Changes to a nanobody against a Peptococcus type II toxin-antitoxin system RelE/ParE family toxin

Target sequence: METVLLDDNRQLAQFLKQQRVSQEVFLQRALVRYRDVVRLHPEKIKTVPGAKHKGAMIFEFKLPFEAYRSFRVAFVRQDRQLRIIFASHEIKKKEFTKALKKTALVD

Starting nanobody, numbered sequentially along the chain: QVQLQESGGGLVQAGGSLRLSCAASGNISGIGYMGWYRQAPGKEREFVAGILFGSTFYADSVKGRFTISRDNAKNTVYLQMNSLKPEDTAVYYCAAKDFLTNKDYWGQGTQVTVSS

Backbone model:
């Protein structure tokens, strides 16, 4: 069974505080969404072209969170683990990618 | 350019078994997902089983009866279907996703018919 973890970085920690979302709830919702996407809509998991995190390919998907908000989530895969490295309220892929590429998370 | 070729379909009695194969060829270095889908007449295509980076996933309707596996050396994915039911009758499609290009690929399908 694949494990989903939050990366220990300041960008992600500050995002969750700003959104007033606990790490536990965020992880549970991300795990459920990830498994639904793979089972039903694997086409919705995409790469962030031209971007890597410590040499690893970056993947992203949209995370509907509540009736009134959604996030977009970036993750890397490492040794049977999915490590979430970044999240944003910006759900448009182009703007999400732009925001991610401005961070030190991208090589 | 990825080509997917399914094989192993056919007619089988209820309770029987079949093994489907899907061989991937072409520029396959970016393929990180392969899976099986099925479509019965008059119904929408539905997910059956998939492998994403070595992790397996199954539709609830096939858990415990179907097993997906992948031979990385041959870039071939298999679907072992046991305890087949007439409800499993469908055209089975192999699908793959290339994560370097974000492109999806589909095979032509193979018919599985389970008689009562």

Every structure and outcome here is computed, and none is a measurement of binding.

Mutant 1. Y33F, F57H and N102L together give a poorer predicted binder than the starting design, which remains the incumbent. In the incumbent, Y33 of CDR1 rests against target P42, and F57 of CDR2 against target V38. N102 of CDR3 lies along target K46 and hydrogen bonds to target T47, including its backbone. The changes remove a hydroxyl, put a more polar ring beside a valine, and replace an amide with a hydrocarbon. The mutant has no reliable pose, and the loss cannot be assigned to any one change.

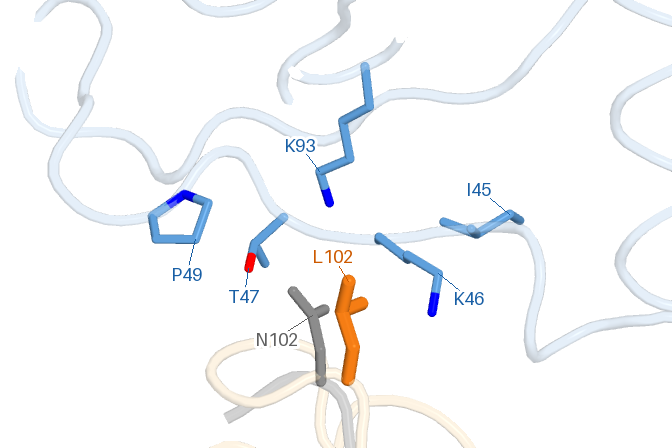
N102L laid onto the incumbent's pose near target K46, T47 and P49, with the old side chain gray, the new one orange and target residues blue. Each close-up shows one of several predicted models, with close polar atoms joined by dashes; only those that persist from model to model count as bonds in the text.

Mutant 2. A59W, in CDR2, makes neither a better nor a poorer predicted binder. The alanine only grazes target R39, and the much larger tryptophan only grazes target R39 and L40. The position seems to lie at the rim of the interface, where a large ring fits but finds little to cover. The change is not kept.

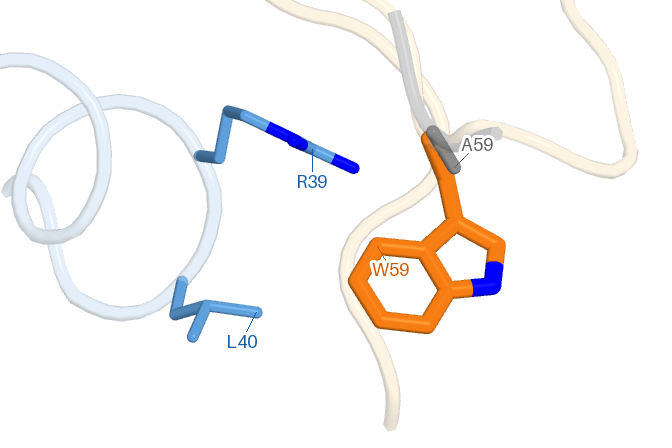
A59W beside target R39 and L40.

Mutant 3. With K97Y in CDR3, the nanobody is a poorer predicted binder. The incumbent's K97 lies against target E43 and hydrogen bonds to its backbone, although it also sits near the like charge of target K46. Tyrosine removes that repulsion, but the mutant cannot be placed on the target with confidence. A plausible reading is that a rigid ring cannot reach the backbone as the flexible lysine does, and that this outweighs any relief from the charge. K97 stays.

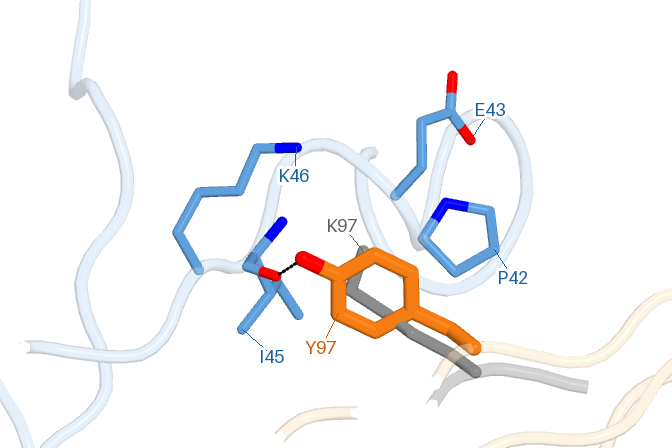
K97Y with target P42, E43, I45 and K46.

Mutant 4. N102L alone yields a poorer predicted binder and is dropped. Leucine is close to asparagine in size and could in principle still lie along target K46, but its side chain cannot hydrogen bond to target T47. No dependable pose emerges, which suggests that the amide matters more than the space it fills. This change is enough to do harm, though that does not show whether the other changes in mutant 1 are harmless.

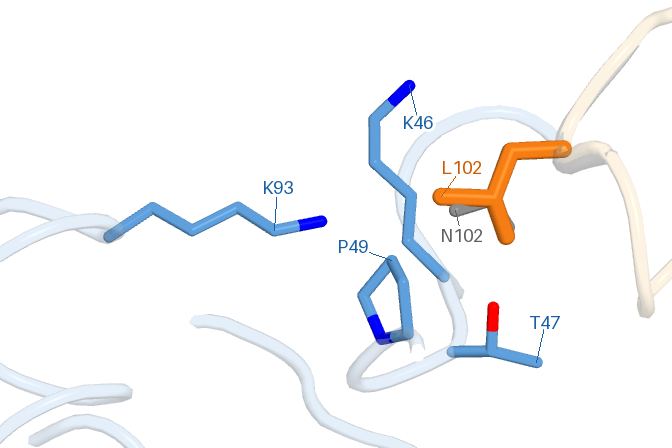
N102L laid onto the incumbent's pose, with target K46, T47, P49 and K93.

Mutant 5. The combination of F53T, F99Y and L100Y is a poorer predicted binder than the incumbent. F53 of CDR2 normally sits against target F59 and R77, with a backbone hydrogen bond to the arginine. In CDR3, F99 covers target I45, T47 and F59 and makes a backbone hydrogen bond to T47, while L100 meets target M57. Threonine gives up an aromatic surface, and the tyrosines bring hydroxyls toward largely nonpolar partners. Any of these could be costly, but the mutant's pose is too uncertain to say which. The starting design stands.

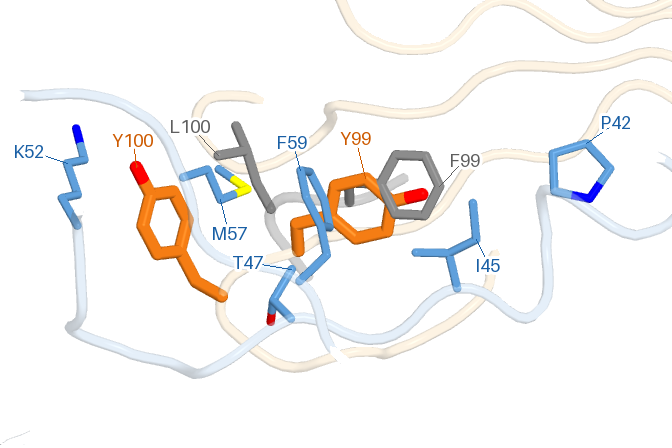
F99Y and L100Y near target I45, T47, M57 and F59.

Mutant 6. D104N, in CDR3, leaves the nanobody about as good a predicted binder as before. D104 has only marginal contact with target E43. Neutralizing an acid near a glutamate might be expected to help, yet no gain appears. The mutant also lacks a trustworthy pose, so the tie says little about how asparagine would sit. The incumbent is unchanged.

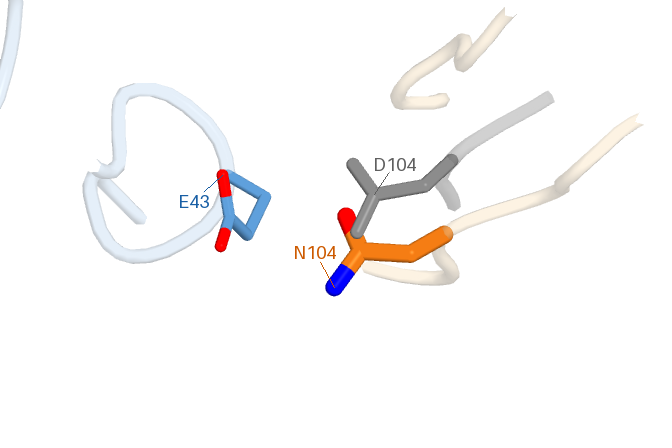
D104N next to target E43.

Mutant 7. F57L produces a better predicted binder and becomes the incumbent. Where the phenylalanine in CDR2 lay against target V38, the leucine lies against target R39, whose side chain has a nonpolar stretch that can suit an aliphatic partner. Several other contacts disappear: framework Y37 leaves target P42, framework F47 leaves target R39, and L52 of CDR2 leaves target Y34. The smaller side chain may let the nanobody settle differently against this helical part of the target, but the contacts alone do not explain the gain.

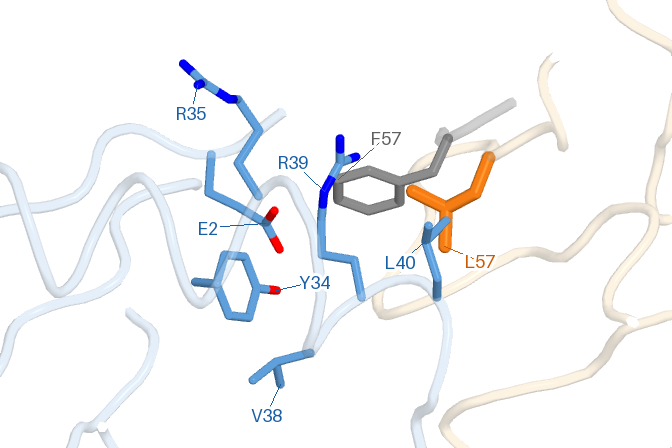
F57L among target Y34, R35, V38, R39 and L40.

Mutant 8. S55V, in CDR2, is a much poorer predicted binder than the new incumbent. S55 hydrogen bonded to target E2 in the starting design but now only brushes it, and the valine mutant has no credible pose. So slight a contact hardly accounts for so large a loss. A branched, nonpolar side chain may be unwelcome in these charged surroundings, or it may strain the turn next to nanobody G54. The serine is retained.

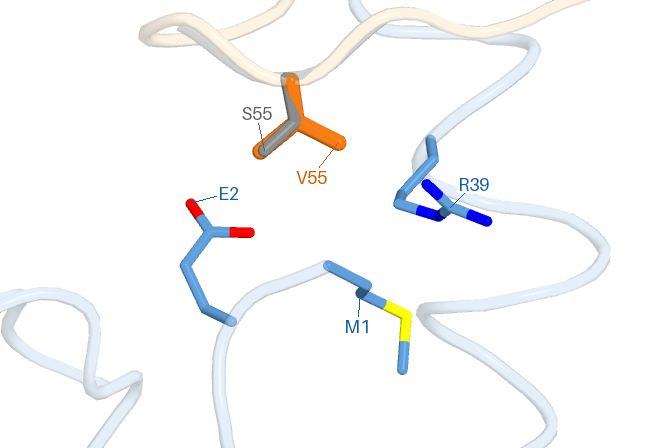
S55V laid onto the incumbent's pose, near target M1, E2 and R39.

Mutant 9. Making L52F in CDR2 gives a poorer predicted binder. In the incumbent, L52 fits against target R39 and I45. The phenylalanine loses R39 and makes only glancing contact with target I45, F59 and R77. Nanobody K97 is no longer close to the like charge of target K46, but that does not rescue the mutant. The site appears to suit a compact aliphatic side chain better than a larger, flat ring, and L52 stays.

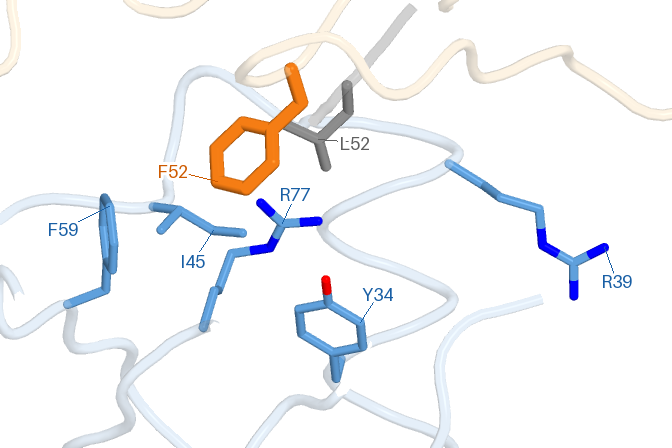
L52F with target Y34, R39, I45, F59 and R77.

Mutant 10. Y33V, L52F and D104M combine into a far poorer predicted binder, and none is carried forward. Valine shortens the CDR1 side chain that covers target P42, phenylalanine replaces the leucine against target R39 and I45, and methionine replaces the aspartate at the edge of target E43. The mutant finds no well-defined position on the target. L52F is already unfavorable alone, so the larger loss suggests a further cost from the other changes without separating them.

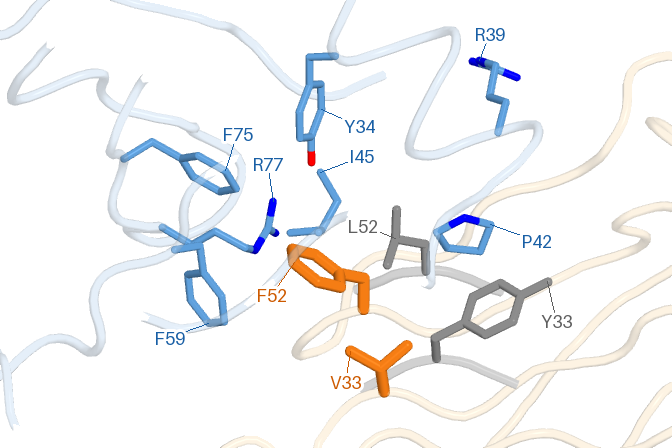
L52F and Y33V near target R39, P42, I45 and F59.

Mutant 11. A much poorer predicted binder results from G54P, L100S and N102G. G54 in CDR2 has no consistent contact with the target, but proline would restrict the loop's backbone. In CDR3, serine gives up the nonpolar surface that L100 offers target M57, and glycine removes the side chain that N102 sets against target K46 and hydrogen bonds to target T47. With an unreliable pose and both loops altered, the cause stays unresolved. The incumbent holds.

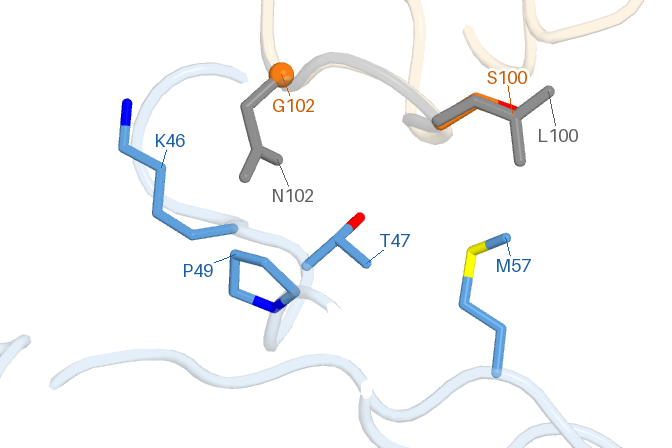
N102G and L100S laid onto the incumbent's pose, with target K46, T47, P49 and M57.

Mutant 12. T56K, F99N and D104M together make a better predicted binder, and all are kept in the new incumbent. Position 56 in CDR2 has no lasting target contact as either threonine or lysine. In CDR3, N99 gives up the phenylalanine's contacts with target I45 and F59, keeps the backbone hydrogen bond to target T47, and lies against target T47 and M57. M104 rests on target E43, which the aspartate scarcely reached, and it brings no negative charge to that glutamate. Elsewhere in the nanobody, F47 regains target R39 and F53 reaches target I45, while K97 adds a hydrogen bond to the backbone of target I45 and is no longer near target K46. The gain may come from this broader resettling and cannot be credited to a single change. It does show that position 99 need not be aromatic.

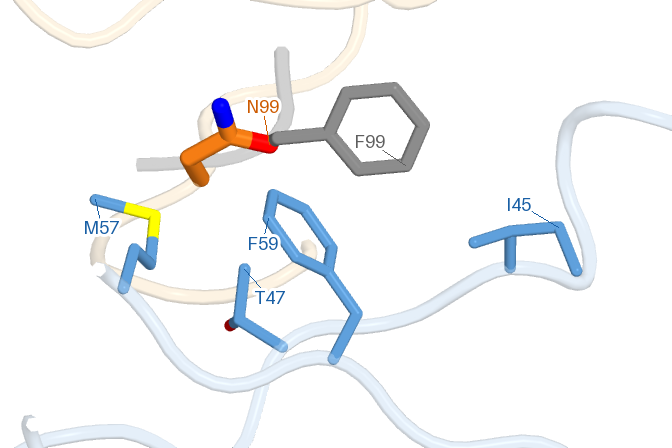
F99N with target I45, T47, M57 and F59.

Mutant 13. N102G by itself makes the nanobody a far poorer predicted binder. The incumbent's N102 still lies along target K46 and hydrogen bonds to target T47. Glycine has no side chain for either role and may also loosen CDR3, and no convincing pose remains. Together with N102L, this points to the asparagine's hydrogen bonding as an anchor on this target loop. N102 is retained.

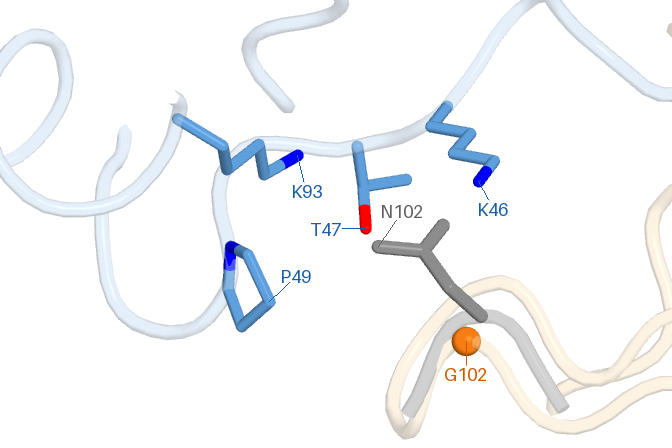
N102G laid onto the incumbent's pose, near target K46, T47, P49 and K93.

Mutant 14. L52F, now made on the current incumbent, gives a much poorer predicted binder. L52 here sits against target I45, and the phenylalanine mutant cannot be positioned reliably. The penalty is larger than in mutant 9. One possibility is that, with the neighboring nanobody F53 now also on target I45, there is less room for another ring. The change is again discarded.

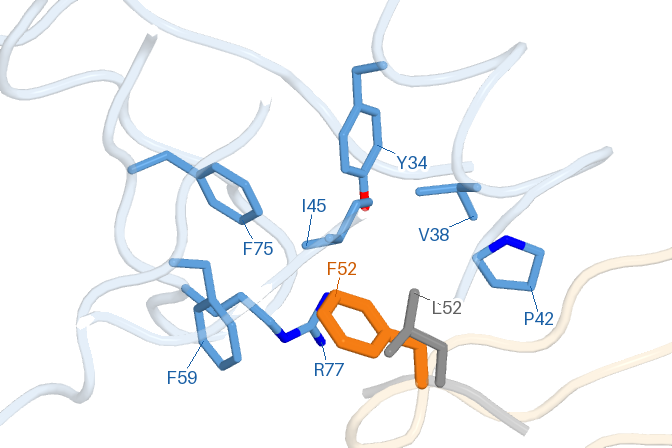
L52F among target Y34, V38, P42, I45 and F59.

Mutant 15. Combining L52F, G54P and N102G leaves a far poorer predicted binder than the incumbent. These changes disturb the leucine on target I45, stiffen CDR2 at a position without a stable target contact, and remove the amide that bonds to target T47. The pose is again undetermined. L52F and N102G each cause a large loss alone on this incumbent, so the result says little about proline. None is kept.

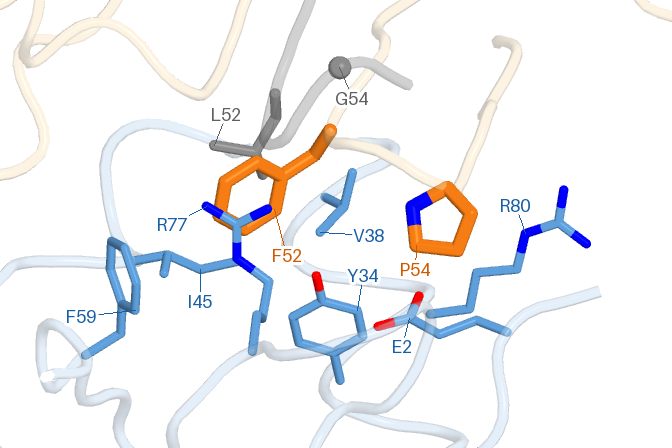
L52F and G54P near target E2, I45, F59 and R77.

Mutant 16. With S55D in CDR2, the nanobody is a better predicted binder, and this mutant takes over as the incumbent. By this stage S55 only skims target R77. The aspartate forms a salt bridge with that arginine, and nanobody L57 gains contact with target V38. D55 also sits near the like charge of target E2, a cost that the salt bridge appears to outweigh. Set beside S55V, the result suggests that this position favors a polar side chain, particularly one that can pair with the arginine.

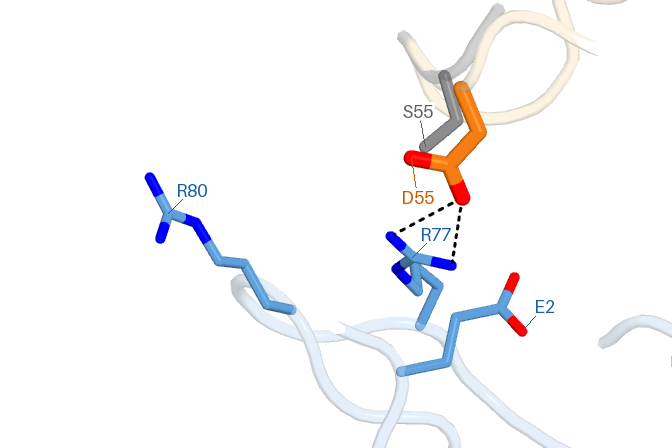
S55D with target E2, R77 and R80.

The best design overall is mutant 16, which carries S55D, T56K, F57L, F99N and D104M. It is a far better predicted binder than the starting design, although its modelled interface is only moderately confident.

Final sequence: QVQLQESGGGLVQAGGSLRLSCAASGNISGIGYMGWYRQAPGKEREFVAGILFGDKLYADSVKGRFTISRDNAKNTVYLQMNSLKPEDTAVYYCAAKDNLTNKMYWGQGTQVTVSS

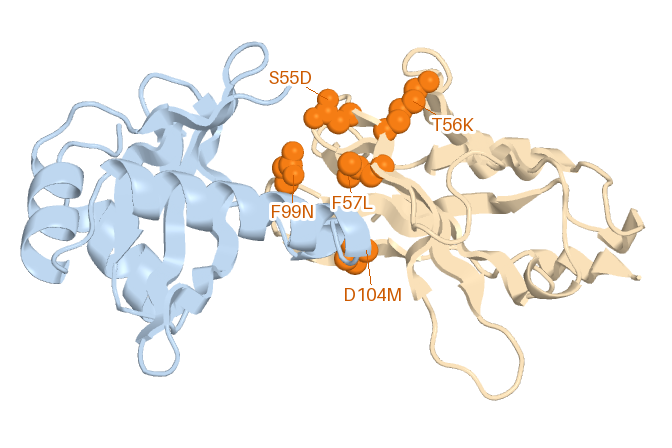
The whole final complex, with the target pale blue, the nanobody pale orange and the side chains that differ from the start shown as orange spheres.

The predictions favor a binder that hydrogen bonds along the target's stretch from E43 to T47. In this nanobody, K97 reaches the backbone of target E43 and I45, while the backbone of N99 and the amide of N102 hold target T47. The evidence is clearest for keeping asparagine at 102 and lysine at 97. N99 and M104, the latter against target E43, are supported only as part of a group with K56.

In CDR2, the predictions favor leucine at 52 against target I45, leucine at 57 against target V38 and P42, and aspartate at 55 paired with target R77. The modelled interface also relies on aromatic side chains: F53 on target I45, F59, F75 and R77, Y33 on target P42 and E43, and framework F47 on target R39, L40 and P42. Framework Y37 hydrogen bonds to target E43, and framework D60 forms a salt bridge with target R39. None of these five nanobody residues is changed alone, so their importance is inferred from their contacts.

The predictions disfavor phenylalanine at 52, valine at 55, tyrosine at 97, and leucine or glycine at 102, and they show no benefit from tryptophan at 59. On the whole they favor well-placed polar groups and moderately sized nonpolar side chains over added aromatic bulk.